# A minibinder against the helical surface of microsporidian SAR1

The binder covered a helical surface near the N-terminus of SAR1, the small COPII coat GTPase from Microsporidia, where aliphatic and aromatic side chains lie between lysines. Nothing was tested at the bench: all structures and effects on binding are a model's predictions.

Target: MLDNIQEYLGVVKAKLTEFYEKVFQNFVKSLFGKPSSILFLGIDNAGKTTLVNKLKSDSTDVYMPTHHPSTSYIEIGNLKAQVIDLGGHTAARLAWRDYFYDCHGIVFIVDVHDVERFQEVREAYETVLSLEKRAPVVVLMNKIDLEGHTPETAEADYQWKSWLSQETGIENQEDPERGQVVKIFYVTITSGSANSITGPLARAFKWLEAMITYNNKKESL

Starting binder: PPLPPLSEENAEELRGLIRLQDTADPADRVEIRELIRELIAASHGRPDVTDEEVDAAVARYAAEQ

Here is the predicted structure of the unmutated complex.
Amino acid sequence: MLDNIQEYLGVVKAKLTEFYEKVFQNFVKSLFGKPSSILFLGIDNAGKTTLVNKLKSDSTDVYMPTHHPSTSYIEIGNLKAQVIDLGGHTAARLAWRDYFYDCHGIVFIVDVHDVERFQEVREAYETVLSLEKRAPVVVLMNKIDLEGHTPETAEADYQWKSWLSQETGIENQEDPERGQVVKIFYVTITSGSANSITGPLARAFKWLEAMITYNNKKESL
Amino acid sequence: PPLPPLSEENAEELRGLIRLQDTADPADRVEIRELIRELIAASHGRPDVTDEEVDAAVARYAAEQ
Repeated sequence: MLDNIQEYLGVVKAKLTEFYEKVFQNFVKSLFGKPSSILFLGIDNAGKTTLVNKLKSDSTDVYMPTHHPSTSYIEIGNLKAQVIDLGGHTAARLAWRDYFYDCHGIVFIVDVHDVERFQEVREAYETVLSLEKRAPVVVLMNKIDLEGHTPETAEADYQWKSWLSQETGIENQEDPERGQVVKIFYVTITSGSANSITGPLARAFKWLEAMITYNNKKESL
Repeated sequence: PPLPPLSEENAEELRGLIRLQDTADPADRVEIRELIRELIAASHGRPDVTDEEVDAAVARYAAEQ
């Protein structure tokens, strides 16, 4: 019996959430018109699993490599994503080289609230850039809500952004003539507003696809 | 008579759906319209809301943006 208004409203709110997720998933899927190999990277607890869950649907294939239990592989239309947990020992990081050979783009995720691990983030990021020097890099500065930010207030806080860059070693580089491009986006992946196709997460994937396309055209000359 | 005002939370949800509907593909617009009806119905405990009541609510909350 649905004569409880709160129960009925809860069912409708769940439907809304599922619809917003579907719209976001279709947006990302539609961005990638050509096969694109992308790495989702970050130390543990950065938000990689949350991002994967936001992107996948029931029809999304997820594969677990037999020799690398901290990795997974998903396909979402033309987007082929390898998810790698960069936490752990240096020897495990050396095994990452095999995943970078066919990489078109990188999504690197950072928990900005976990400041005690910023040195670990710096080391992981430096290793990634030493192994892959061409692919465009999106950096998702995640969990900004735990720092009291919306995407808009984070973008306006130049001192906080400068401090984050200094502590993590991660800086914007958006001129492809100067080398590998890197663009930072400030997000809360768990929020309902992260499903917005005009929000920073959607803009991150749009920018990444544009830079992959730029690199592909440069190579075919 | 018009439906009572939505709570702040439900009003913001309705405004979000209205904005999304303006840019959505035709198939998605149909689904968004049904979600709008269901939100209004559930918010007021009125599964029998009329199209006129839904249209009035949409007009009200679109104007408040």

The binder's first helix laid Glu13, Leu17 and Leu20 across target Leu16, Phe19 and Tyr20, while its Glu9 and Asn10 engaged target Lys13. The second helix ran from target Phe19 to Tyr8, with binder Glu31 and Glu38 forming salt bridges to target Lys22 and Lys15, respectively. Each mutant was compared with the baseline, the best design up to that point.

## 1. Glu13 and Ser43

With methionine in place of both binder Glu13 and Ser43, predicted affinity fell sharply. Glu13 had rested against target Leu16 and hydrogen-bonded to Tyr20, while Ser43 had grazed target Leu9. Methionine cannot supply that hydrogen bond, but the mutant could not be placed reliably, leaving the cause uncertain.

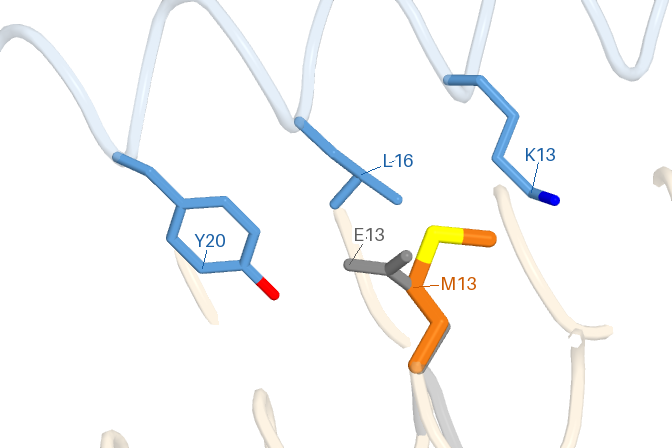
Methionine in place of Glu13, overlaid on the baseline pose, with the old side chain gray, the new one orange and target Lys13, Leu16 and Tyr20 blue. These views use one predicted model apiece and draw its polar contacts as dashes; the text follows the consensus of the predictions, so the two can differ.

## 2. Glu9 and Ser43

Lysine in place of binder Glu9 and glutamate in place of Ser43 were predicted to destabilize the complex severely. No dependable binding mode emerged. Either replacement could be responsible: one put a like charge where Glu9 had paired with target Lys13, and the other brought a charge near the nonpolar target Leu9.

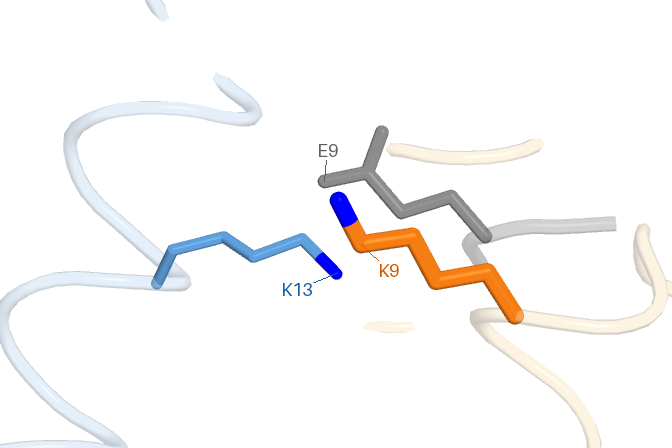
Lysine in place of Glu9, with target Lys13.

## 3. Leu20 and Asp28

The modelled interaction got stronger with valine in place of binder Leu20 and tyrosine in place of Asp28. Valine kept leucine's contacts with target Phe19 and Tyr20. Asp28 had only brushed target Phe19, whereas tyrosine lay against Phe19 and Val23 and hydrogen-bonded to Asn26. A ring with a polar tip plausibly suits that mixed patch, although its contribution was not isolated.

Binder Thr23 also reached target Thr198, and the hydrogen bond to target Tyr20 passed from binder Glu13 to the backbone of Leu17. Both replacements entered the baseline.

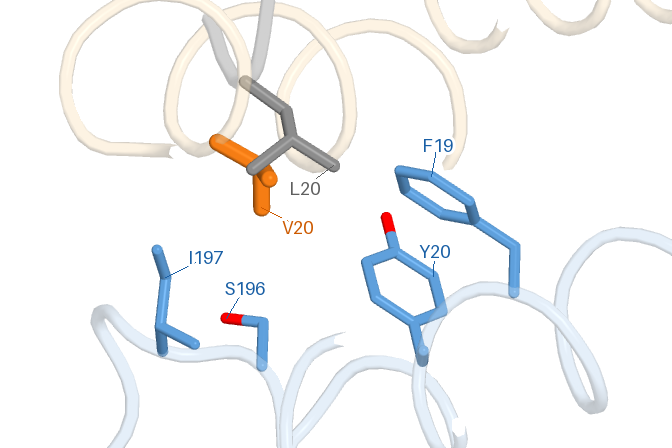
Valine in place of Leu20, with target Phe19, Tyr20, Ser196 and Ile197.

## 4. Glu8 and Gly16

Proline in place of binder Glu8 and asparagine in place of Gly16 left predicted affinity essentially unchanged. Position 8 made no lasting contact either way, and asparagine, like glycine, only skimmed target Tyr20. That tyrosine's hydrogen bond returned to binder Glu13, and binder Leu35 lost touch with target Lys15. Neither replacement was kept.

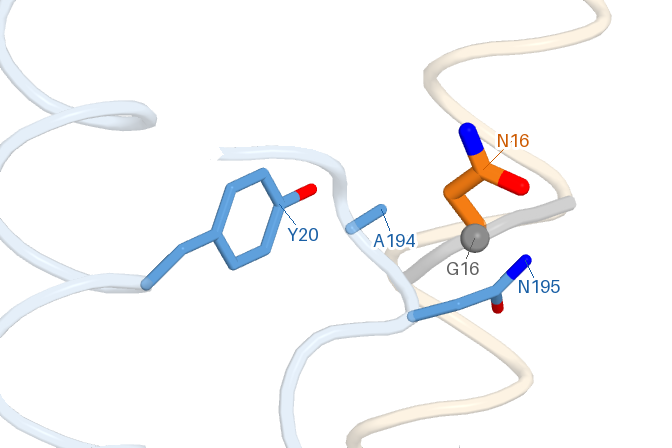
Asparagine in place of Gly16, with target Tyr20, Ala194 and Asn195.

## 5. Glu9 and Thr23

Aspartate in place of binder Glu9, together with methionine in place of Thr23, was predicted to stabilize the complex. The shorter acid gave up the salt bridge to target Lys13, so that pairing appeared dispensable. Methionine maintained the contact with target Thr198, and binder Val20 now also met target Ala194 and Ile197.

This wider nonpolar contact may have outweighed the losses, which included the Leu17 backbone hydrogen bond and Leu35's contact with target Lys15. The mutant became the baseline.

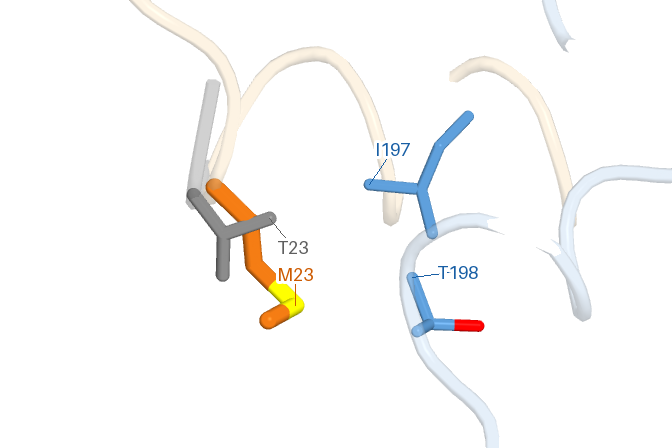
Methionine in place of Thr23, with target Ile197 and Thr198.

## 6. Met23 and His44

Predicted affinity held about level with valine in place of both binder Met23 and His44. Position 23 traded target Thr198 for Ile197, suggesting room for more than one nonpolar shape, while position 44 stayed off the interface. Binder Leu17 and Val20 lost contact with target Tyr20, but Leu35 regained target Lys15. The baseline stood.

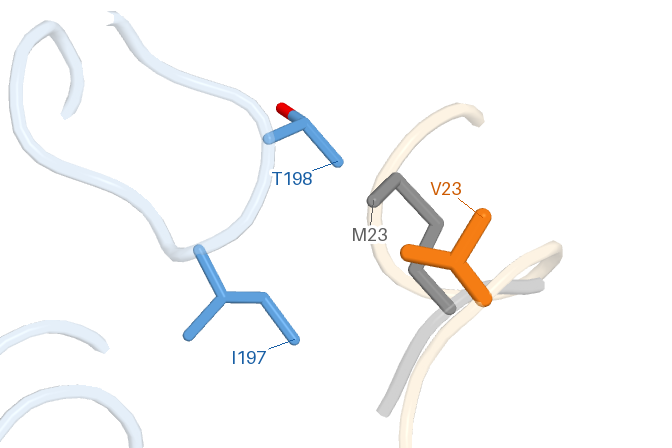
Valine in place of Met23, with target Ile197 and Thr198.

## 7. Asn10 and Val30

With aspartate in place of binder Asn10 and alanine in place of Val30, the modelled interaction got weaker, and the pair was dropped. The hydrogen bond from position 10 to target Lys13 became a salt bridge, position 30 had no stable contact, and binder Val20 left target Ala194. An exposed ion pair may not repay the cost of shedding water.

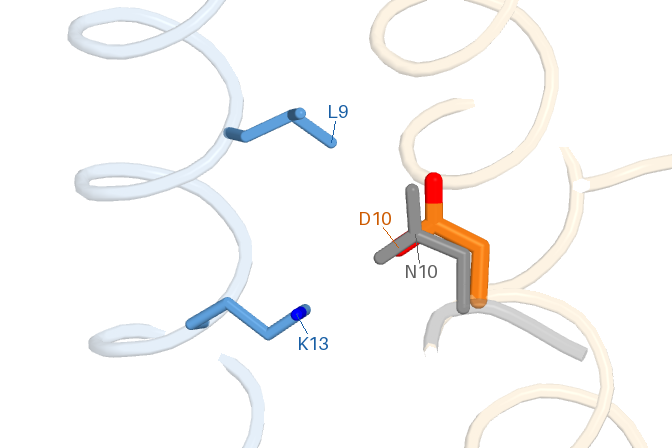
Aspartate in place of Asn10, with target Leu9 and Lys13.

## 8. Asp25 and Ala27

Glycine in place of binder Asp25 and glutamate in place of Ala27 were predicted to destabilize the complex. Neither position held a target contact before or after, yet binder Val20 lost target Ala194 and Ile197, and binder Leu17 moved from target Tyr20 to Phe19. Altering the loop and the start of the second helix may have shifted the helices. The baseline was retained.

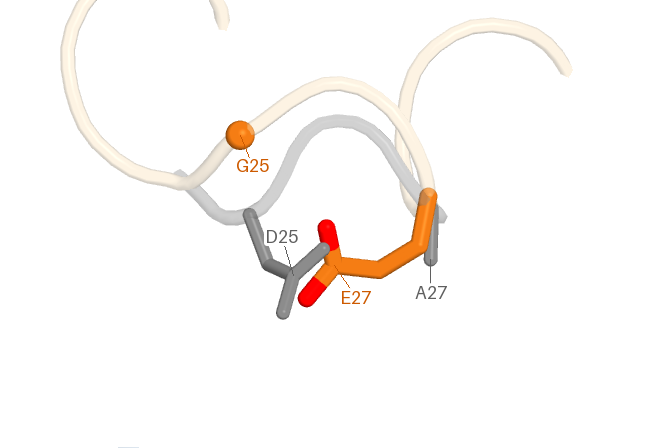
Glycine in place of Asp25 and glutamate in place of Ala27, with no target residue near enough to draw.

## 9. Asn10 and Gln65

A steep fall in predicted affinity came with aspartate in place of binder Asn10 and leucine in place of Gln65. Asp10 again formed a salt bridge with target Lys13, and position 65 remained out of contact. Binder Leu17 and Val20 both lost target Tyr20, and Val20 lost Ala194. Mutant 6 had tolerated those same losses, so the contacts do not explain the size of the fall.

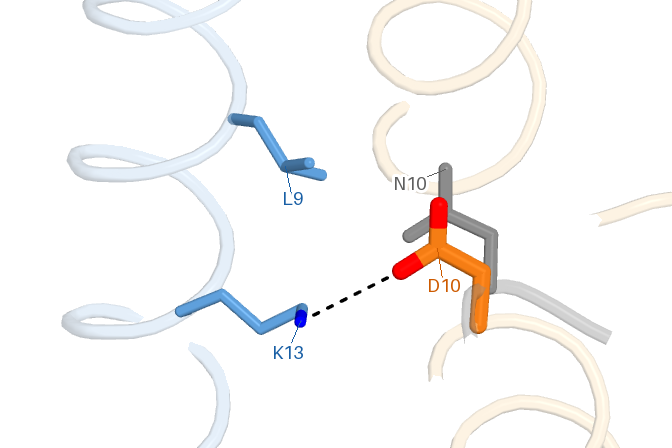
Aspartate in place of Asn10, with target Leu9 and Lys13.

## 10. Tyr28 and Glu31

The modelled interaction became much weaker with asparagine in place of binder Tyr28 and isoleucine in place of Glu31, and the binder's position was unresolved. Both original residues had lain against target Phe19. Asparagine lacks the ring that also covered target Val23, and isoleucine cannot form the salt bridge to target Lys22, so either loss could have mattered.

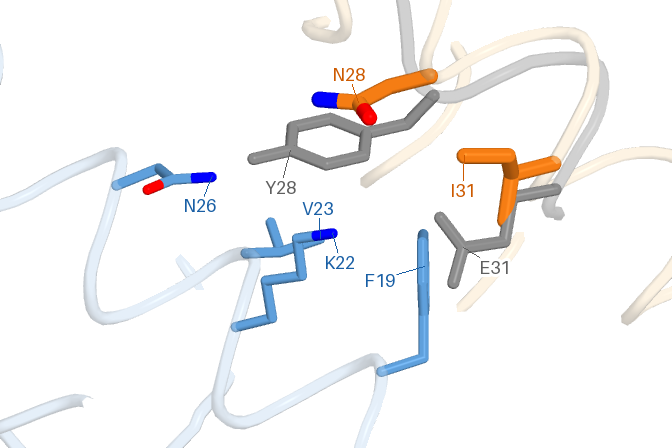
Asparagine in place of Tyr28 and isoleucine in place of Glu31, with target Phe19, Lys22, Val23 and Asn26.

## 11. Asn10 and Glu13

Aspartate in place of both binder Asn10 and Glu13 lowered predicted affinity. Both new acids formed salt bridges with target Lys13, Asp10 touched target Leu9, and Asp13 kept the contact with target Leu16. Binder Val20 again left target Ala194. Neighbouring carboxylates may have repelled each other, and the added ion pairs did not earn the mutant a place as baseline.

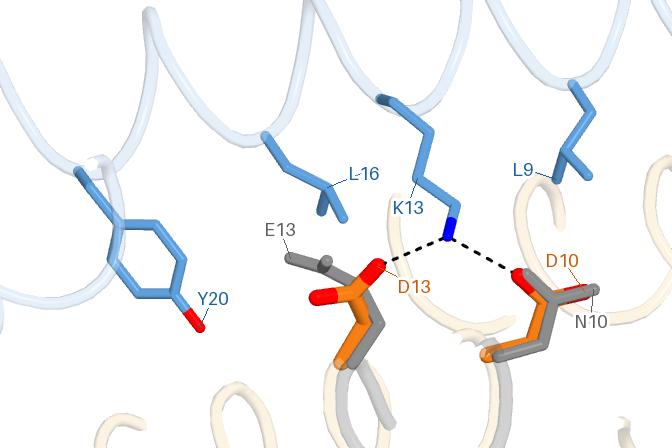
Aspartate in place of Glu13 and Asn10, with target Leu9, Lys13, Leu16 and Tyr20.

## 12. Glu31 and Leu39

Isoleucine in place of binder Glu31 and glutamate in place of Leu39 were predicted to destabilize the complex greatly, and no trustworthy pose was found. The pair removed the acid facing target Lys22 and put a charge where leucine had covered target Val12, probably a mismatch at both sites.

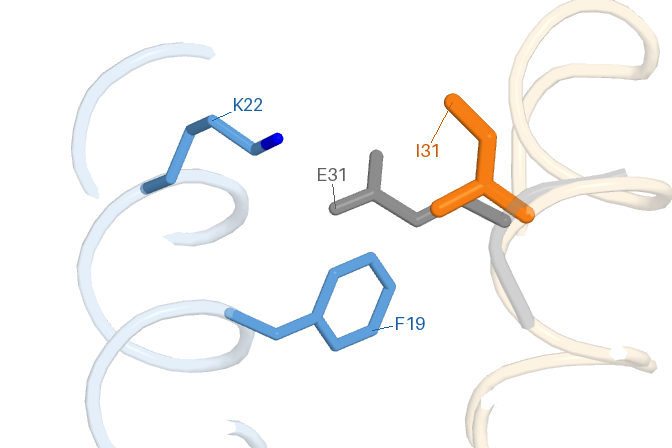
Isoleucine in place of Glu31, overlaid on the baseline pose, with target Phe19 and Lys22.

## 13. Tyr28 and Leu35

Predicted affinity dropped steeply with isoleucine in place of both binder Tyr28 and Leu35. The model could not settle on an arrangement. Isoleucine cannot make tyrosine's hydrogen bond to target Asn26, and its branch near the backbone may fit poorly where Leu35 had met target Leu16 and Phe19.

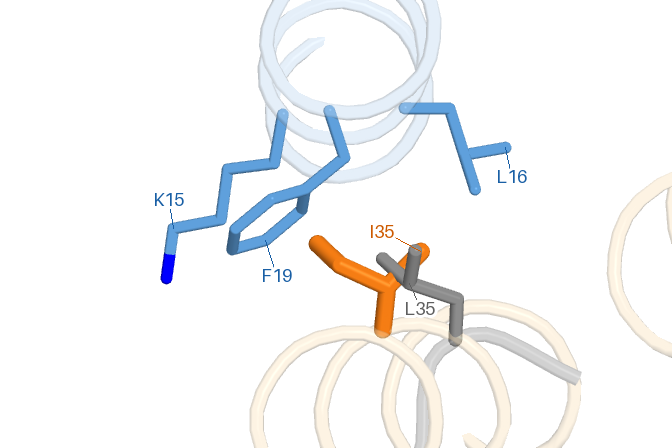
Isoleucine in place of Leu35, with target Lys15, Leu16 and Phe19.

## 14. Leu17 and Tyr28

With isoleucine in place of binder Leu17 and phenylalanine in place of Tyr28, the modelled interaction got far weaker and its geometry became uncertain. Phenylalanine keeps the ring but lacks the hydroxyl available to target Asn26, while isoleucine reshapes the side chain that had contacted target Leu16 and Tyr20. Either conservative change might have been enough.

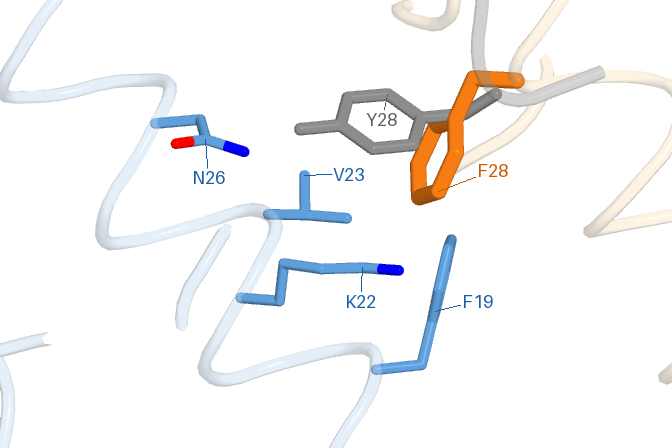
Phenylalanine in place of Tyr28, overlaid on the baseline pose, with target Phe19, Lys22, Val23 and Asn26.

## 15. Glu31 and Leu39

Asparagine in place of binder Glu31 and glutamine in place of Leu39 brought a large fall in predicted affinity, without a credible docked structure. As in mutant 12, the charge facing target Lys22 and the leucine over target Val12 were lost together. Neutral amides apparently could not stand in for the pair.

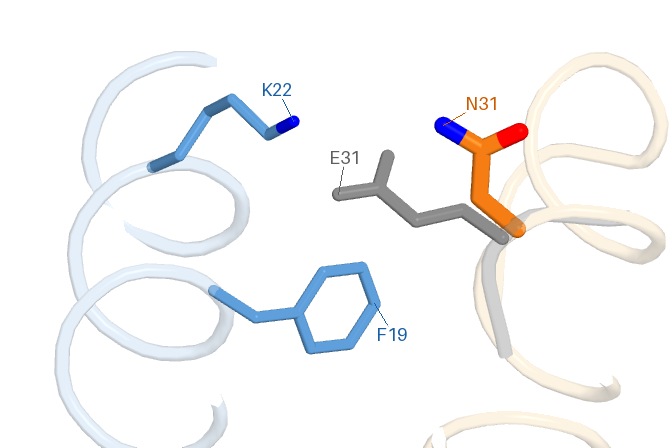
Asparagine in place of Glu31, overlaid on the baseline pose, with target Phe19 and Lys22.

## 16. Glu38 and Ser43

Aspartate in place of binder Glu38 and phenylalanine in place of Ser43 were predicted to destabilize the complex strongly. Asp38 preserved the contact with target Val12 and the salt bridge to Lys15, and Phe43 settled against target Leu9. Farther away, binder Asn10 lost its hydrogen bond to target Lys13, and binder Glu13 left target Leu16 to pair with that lysine. The bulky ring may have displaced the binder, though the local contacts showed no obvious defect.

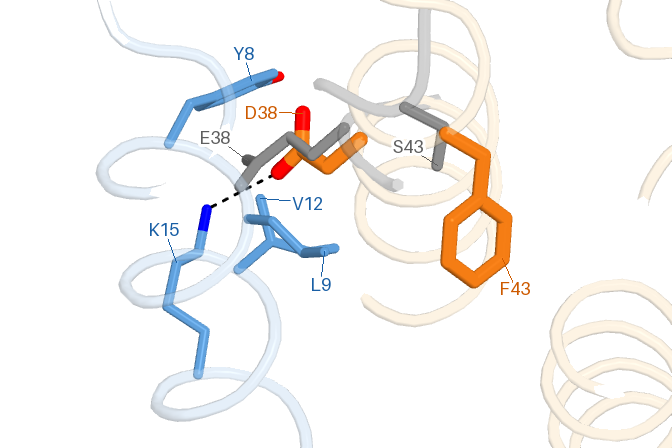
Aspartate in place of Glu38 and phenylalanine in place of Ser43, with target Tyr8, Leu9, Val12 and Lys15.

## What this surface wants

The best design was mutant 5, carrying Asp9, Val20, Met23 and Tyr28. Its modelled interaction was much stronger than the starting binder's, and its interface was predicted with confidence.

Final binder: PPLPPLSEDNAEELRGLIRVQDMADPAYRVEIRELIRELIAASHGRPDVTDEEVDAAVARYAAEQ

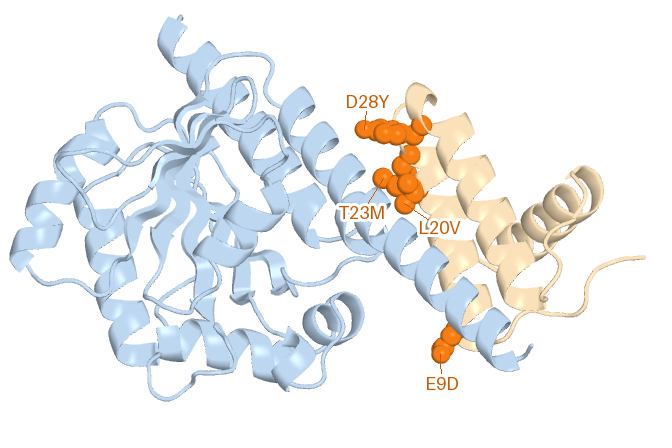
The final complex, with the target pale blue, the binder pale orange and the side chains that differ from the start as orange spheres.

The predictions favor a nonpolar core: binder Leu17, Ile32 and Leu35 over target Leu16, Phe19 and Tyr20, continued by binder Leu39 on target Val12 and binder Ala42 beside target Tyr8 and Leu9. They also favor valine at binder position 20 and methionine or valine at 23, facing the target patch of Ala194, Ile197 and Thr198.

At the margins, the preferred binder residues were tyrosine at 28, spanning target Phe19, Val23 and Asn26; glutamates at 31 and 38, for target Lys22 and Lys15; glutamate at 13, against target Leu16; and neutral asparagine at 10, for target Lys13.

The predictions argue against aspartate at binder position 10, larger residues at 43, polar residues at 39, isoleucine at 17 or 35, and giving up Tyr28 or Glu31. Because replacements always came in pairs, each of these cautions remains an inference.